The starting design was a 69-residue minibinder against an N-acetyltransferase domain-containing protein. All structures and effects described here were computed, and none was measured experimentally.

Target sequence: MALAIRDVREHDLDAVLALNNAAGRTILALDAAQLRYFYEHADYFRVAEIDGHLAGFLIAMREGSNYESPNYCWFSAHYPQFVYIDRIVIANAYRRHGLGRIFYCDVNSYAEVRVPLLTCEVFLEPRDDVVVLFHGTYGFQEVGQQRMGESGPQVSLLAKDLPSYAYVRETYLDRGGLPDVPWLAERPRPFNDDSPQRRLAGERHS

Starting binder sequence: MKTLTVIIRLEYDDDGKITPIEITFVFTSDTDPSDDGRALINPFAYNKADQIANQFPDADRFTVKLKKE

Backbone model:
């Protein structure tokens, strides 16, 4: 089995949308504009391929976004710095490959050099004991609960402390930032290429 | 080097039959790393491999390979 995790590209979006909307009741459906919002604004948006086929994706948002999820807003009201896992979706054909654990390792590595806290939620209605157990054993603790809207499901709001962050902050972030290396770079965005037609405002003077 | 690929190979030994699973993480940047950044490649790759090995404790062997492009 050959599994690869990489940043999302624009040509992935149709397959990501189809996978998201086939995932069942615990994953809110998206239209194309909502998926485009994530493609353009999500701090973490990576896909998994198994033997060249799209097998899954994970979307996460940092603090300070205008993202209007009730759960994101809850974390934003309680914590100054965090990475919020908005969703992880794994195609049914690939669920027995440990992809969830692999994605959480990857997003944990992303988060621990940037923020002190990794956050997510799990649904309590319906309750999935396998999902709850996985999150507990991965180091998440419940920090709150809420109902998503008037008739939505009850959710458990989970947080995991990232102990490596204190060292990274002292050694790098307070001293000039993270080194300029591929594994610490922000993901490529659709309008952030080096095309001469896409000049950044005010950066060149004659 | 604008692309770092971290390749973690897990091997399962079933009565002498080796079954490999290969997990690849791809990271890209718009710029080449500094000398200080290059010094962090190995520690980062081995830390990620250790995190993966902890999630697959039944594997009999694991190895790490890096591609720097």

The binder's second strand formed backbone hydrogen bonds with target Leu3 and Ile5 through Glu22, Thr24 and Val26. Binder Ile23, Phe25, Ile52 and Phe56 gathered around Ile102 on a target helix, where binder Lys48 also made a salt bridge to Asp106. Binder Leu4, Phe27, Leu40, Ile41 and Phe44 met Trp183 in a target loop.

## Trial 1

Val26 to Ile, Phe44 to Val and Ile52 to Thr together weakened predicted binding relative to the start. Ile26 kept its backbone hydrogen bonds but lost target Arg6, while Val44, on the binder helix, still reached target Trp183. Thr52 lost target Ile102 and only grazed Cys105. Reduced nonpolar packing may have contributed, although no substitution was tested alone.

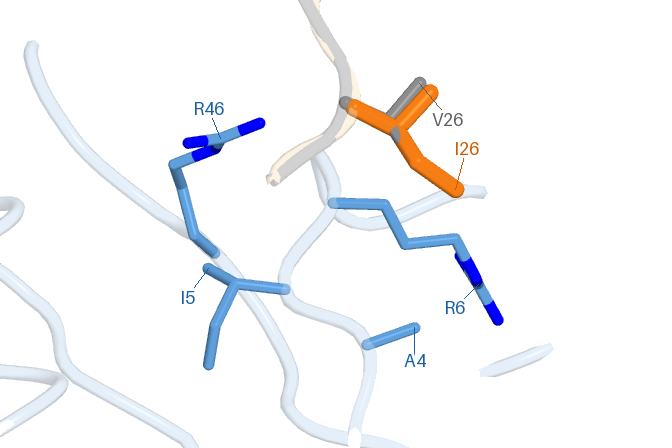
Val26 to Ile near target Ile5, Arg6 and Arg46, with the old side chain gray, the new one orange and target residues blue. Here and below, any dashes link polar atoms that lie close in one sampled model; a bond that most other predictions lack is treated as absent in the text.

## Trial 2

With Phe27 to Trp, Ile41 to Thr and Gln51 to Ser, the design ranked far lower than the start. The bulkier Trp27 on the pairing strand retained target Arg46 and Trp183 but lost Pro182. On the helix, Thr41 scarcely reached target Trp183, and the short Ser51 lacked glutamine's hydrogen bonds to target Ser109 and Glu112. The binder also shifted on the target.

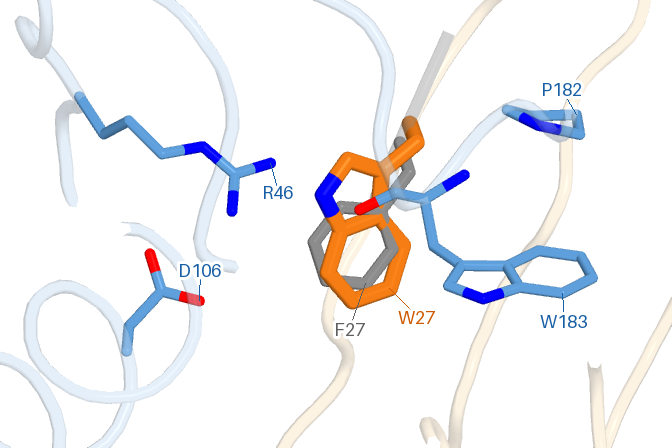
Phe27 to Trp among target Arg46, Pro182 and Trp183.

## Trial 3

Predicted binding was weaker after Leu4 to Phe, Ile23 to Val and Ile52 to Leu. Val23 and Leu52 kept their predecessors' partners, whereas Phe4, on the first strand, lost target Trp183. Binder Glu22 also lost its backbone bond to target Leu3. New hydrogen bonding between binder Ser34 and target Asp180 apparently did not compensate.

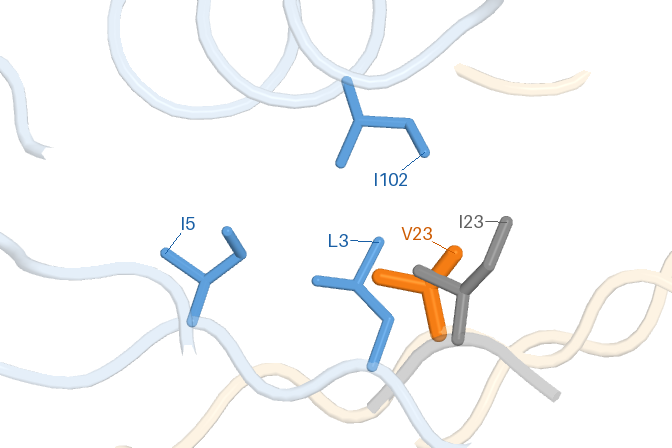
Ile23 to Val beside target Leu3, Ile5 and Ile102.

## Trial 4

Ser29 to Arg, Asp32 to Val and Phe56 to Tyr made predicted binding much weaker. Arg29, on the pairing strand, exchanged contact with target Pro182 for a salt bridge to Asp180. In the binder loops, Val32 had no stable partner, and Tyr56 kept target Ile102 but lost Gly98. Binder Leu40 also left target Trp183, so lost packing may have outweighed the added charge pair.

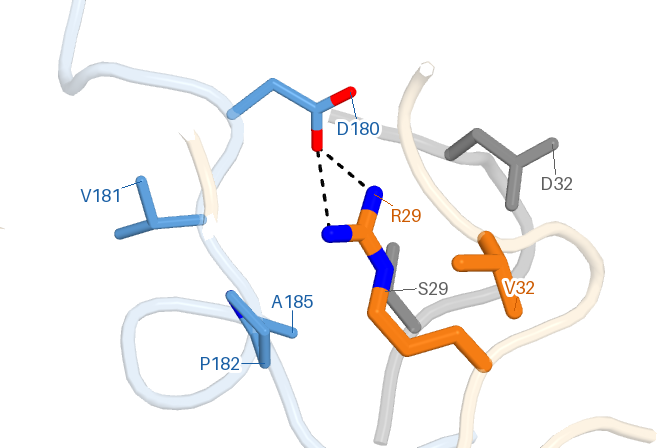
Ser29 to Arg and Asp32 to Val near target Asp180, Val181 and Pro182.

## Trial 5

Phe62 to Val ranked higher than the start and became the best design so far. Neither side chain at this third-strand position made a persistent target contact, so the contacts did not explain the gain. An indirect effect on the binder's own fold was possible.

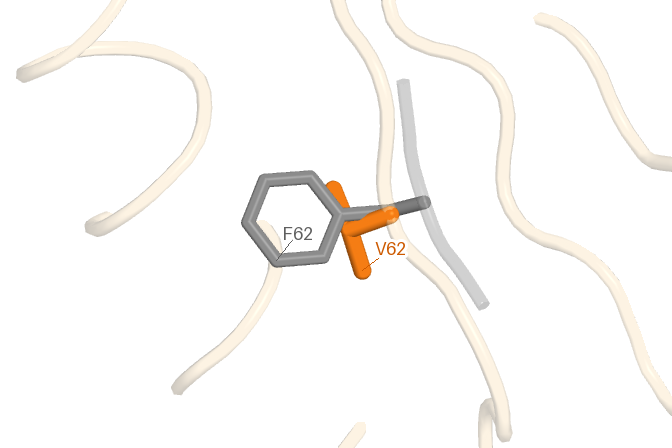
Phe62 to Val, with no target residue close enough to be shown.

## Trial 6

Adding Val26 to Ile, Gly37 to Gln and Lys48 to Leu to the Val62 design greatly weakened predicted binding. On the helix, Gln37 reached target Val181, but the uncharged Leu48 could form neither the salt bridge to target Asp106 nor the hydrogen bond to Ser109. The binder shifted, and its Val6 and Ile8 took over the backbone pairing from positions 26 and 24. This suggested a disturbance of the whole alignment.

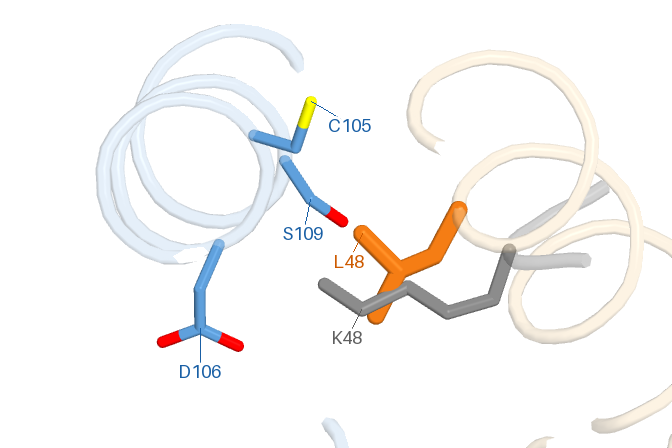
Lys48 to Leu facing target Cys105, Asp106 and Ser109.

## Trial 7

The combination of Thr31 to Ala, Leu40 to Phe and Phe44 to Asp ranked far lower than the Val62 design. Loop position 31 remained peripheral, while Phe40 gained target Tyr172 and Leu184 but lost Trp183 as the binder moved. Asp44 also lost that tryptophan and placed a negative charge near target Glu112. Both charge repulsion and poorer coverage of the aromatic ring were plausible costs.

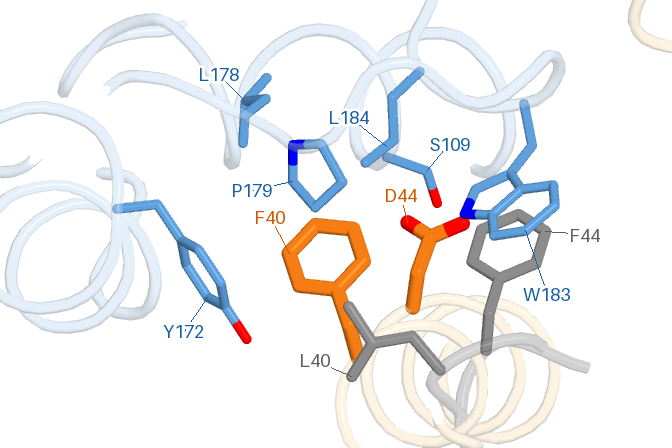
Leu40 to Phe and Phe44 to Asp near target Tyr172, Pro179, Trp183 and Leu184.

## Trial 8

Phe27 to Met, Leu40 to Ile and Phe56 to Leu gave much weaker predicted binding than the Val62 design. Met27 preserved phenylalanine's partners, but Ile40 lost target Trp183 and Leu56 lost target Gly98. The unchanged binder residues Phe25 and Ile52 also parted from target Ile102. Since every substitution remained nonpolar, side-chain shape probably mattered.

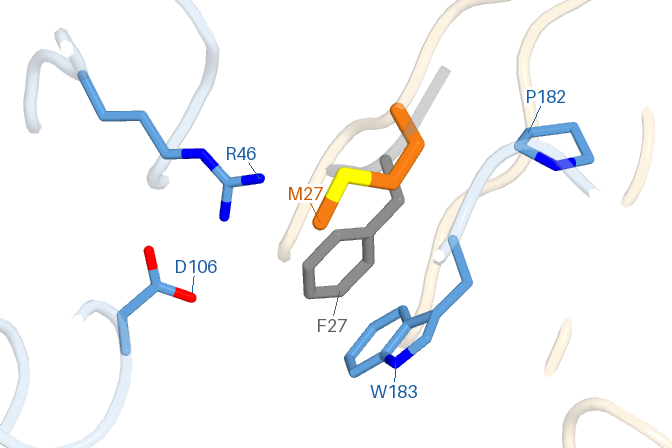
Phe27 to Met among target Arg46, Pro182 and Trp183.

## Trial 9

Thr28 to Glu, Ser29 to Phe and Gln51 to Leu strengthened predicted binding, and all three joined Val62 in the best design so far. On the pairing strand, Glu28 formed a salt bridge with target Arg9, where threonine had only brushed the target loop. The larger Phe29 kept target Pro182 and added Trp183. Leu51 traded a hydrogen bond to target Ser109 for packing against Cys105, Asn108 and Ser109. Both charge pairing and added nonpolar contact could have helped.

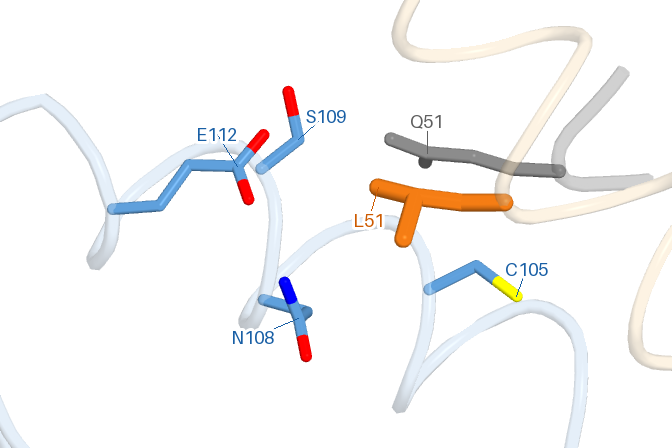
Gln51 to Leu against target Cys105, Asn108 and Ser109.

## Trial 10

Gln55 to Phe ranked lower than the trial 9 design. At this helix position, the ring added contact with target Tyr104, and backbone hydrogen bonds formed with target Arg101 and Tyr138. However, glutamine's side-chain hydrogen bond to Arg101 disappeared, and binder Ile52 lost target Ile102. A polar amide appeared to suit this site better than a bulky ring.

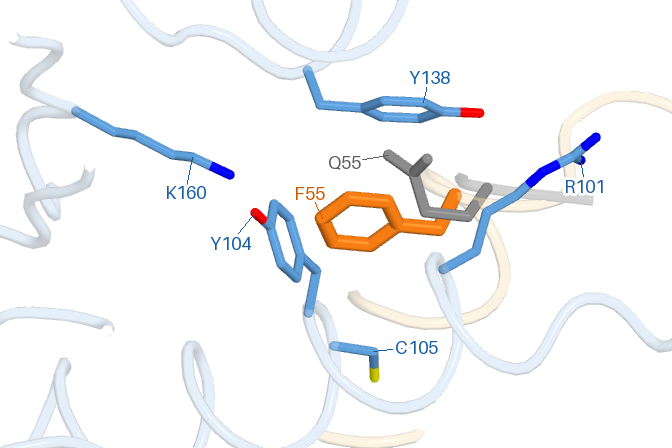
Gln55 to Phe among target Arg101, Tyr104, Cys105 and Tyr138.

## Trial 11

Leu51 to Gly left predicted binding about the same, and leucine was retained. Glycine lost the packing against the target helix, keeping only a marginal contact with Cys105. The leucine side chain therefore seemed to contribute little, suggesting that the gain in trial 9 did not depend on its contacts.

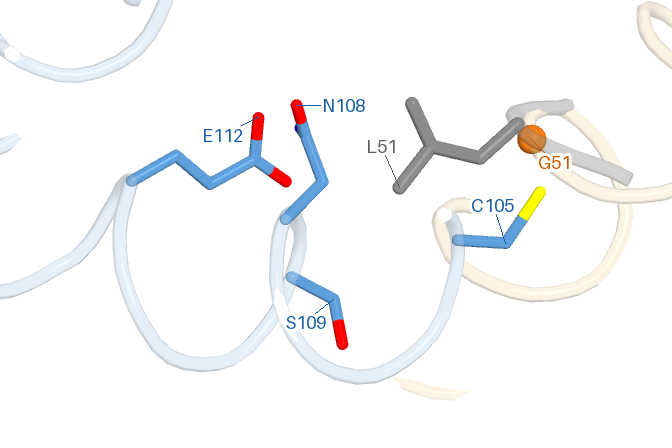
Leu51 to Gly opposite target Cys105, Asn108 and Ser109.

## Trial 12

After Pro33 to His, predicted binding was weaker than for the trial 9 design. In this binder loop, histidine hydrogen-bonded to target Asp180 and touched Val181 and Pro182, but lacked proline's contact with Trp183. Binder Phe29 lost that tryptophan too. The rigid proline may have helped to hold this region against the target loop.

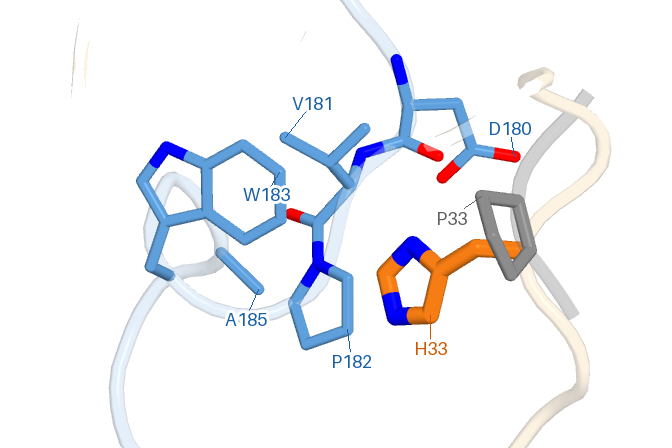
Pro33 to His beside target Asp180, Val181, Pro182 and Trp183.

## Trial 13

Ile41 to Leu ranked about level with the best design so far and was not carried forward. Both isomers lay against target Trp183 from the binder helix, consistent with a site that accepted either shape. Binder Ile23 lost target Leu3 and binder Leu40 lost target Val181, without evident cost.

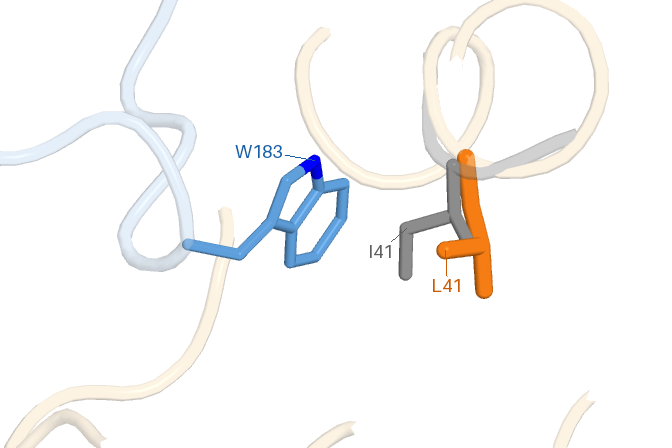
Ile41 to Leu next to target Trp183.

## Trial 14

With Phe27 to Ile, Glu28 to Lys and Phe56 to Glu, the design ranked far lower than that of trial 9. The binder could not be placed reliably, so its new contacts were unknown. The substitutions reversed the charge that had paired with target Arg9 and put a carboxylate where a ring had met target Gly98, Arg101 and Ile102. Either change could have been costly.

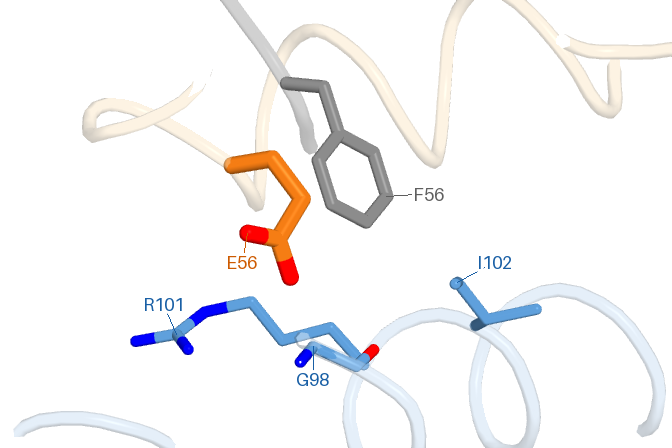
Phe56 to Glu, shown with target Gly98, Arg101 and Ile102.

## Trial 15

Predicted binding was essentially unchanged by Phe27 to Gln, so phenylalanine was kept. The side chain's contact moved from target Arg46 to Trp183, which lost binder Phe29 and Ile41 but gained binder Val6. These exchanges may have balanced, and an aromatic ring at this strand position appeared dispensable in this design.

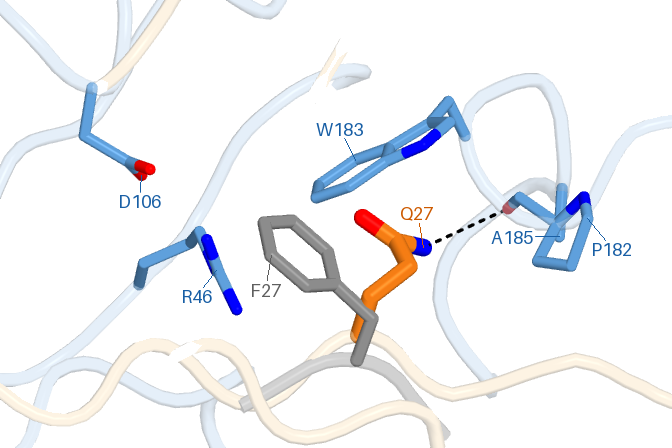
Phe27 to Gln near target Arg46, Pro182 and Trp183.

## Trial 16

Ile23 to Met, Thr24 to Met and Pro33 to Lys sharply weakened predicted binding relative to the trial 9 design. The binder sat in a different arrangement, in which Met23 had no lasting contact and Met24 kept its backbone bond to target Leu3 but not Ile5. Lys33 lay at target Asp7 and Val8 instead of Pro182 and Trp183. Removing two beta-branched residues, which favor strands, may have loosened the pairing, though the loss of proline could also have contributed.

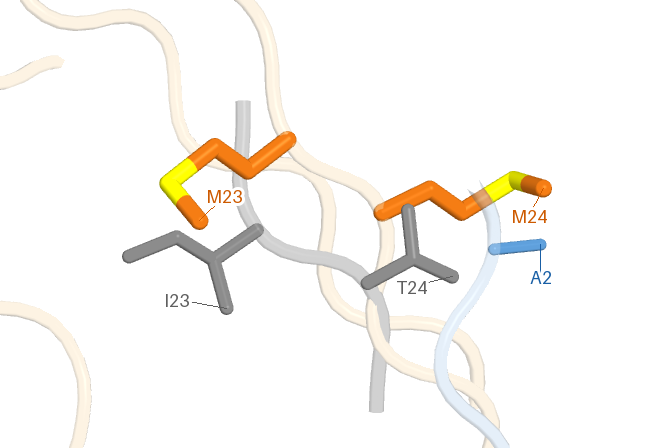
Thr24 to Met and Ile23 to Met near target Ala2, with the old binder superimposed on the new arrangement.

## Final design and target preferences

The best design overall came from trial 9 and carried Thr28 to Glu, Ser29 to Phe, Gln51 to Leu and Phe62 to Val. It ranked higher than the start, and its interface was predicted with confidence.

Final binder sequence: MKTLTVIIRLEYDDDGKITPIEITFVFEFDTDPSDDGRALINPFAYNKADLIANQFPDADRVTVKLKKE

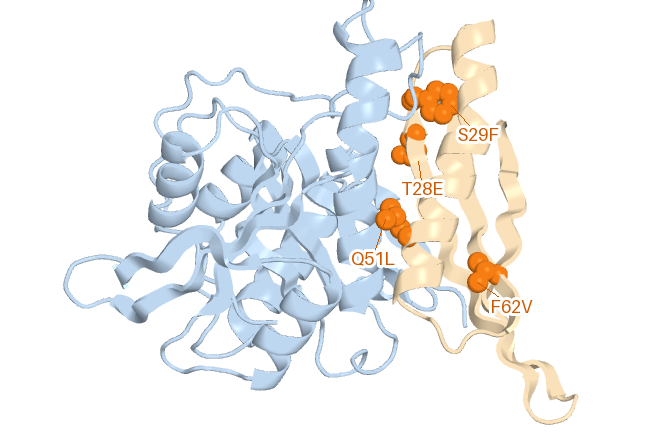
The final complex, with the target pale blue, the binder pale orange and side chains that differ from the start as orange spheres.

The predictions favored a binder strand paired with target Leu3 and Ile5 through Thr24 and Val26, supported by two nonpolar clusters. In one, binder Ile23, Phe25, Ile52 and Phe56 surrounded target Ile102. In the other, binder Leu4, Phe29, Pro33, Leu40, Ile41 and Phe44 covered the target loop from Pro179 to Leu184. The favored polar residues were an acid at binder position 28 for target Arg9, lysine at 48 for target Asp106 and Ser109, and glutamine at 55 for target Arg101. Away from the interface, valine was preferred to phenylalanine at 62.

The binder tolerated glutamine at 27, leucine at 41 and glycine at 51, whereas single substitutions argued against histidine at 33 and phenylalanine at 55. Combined substitutions suggested, less conclusively, avoiding acids at 44 and 56, a positive charge at 28, removal of Lys48, and changes that disturb the strand pairing or the packing around target Ile102.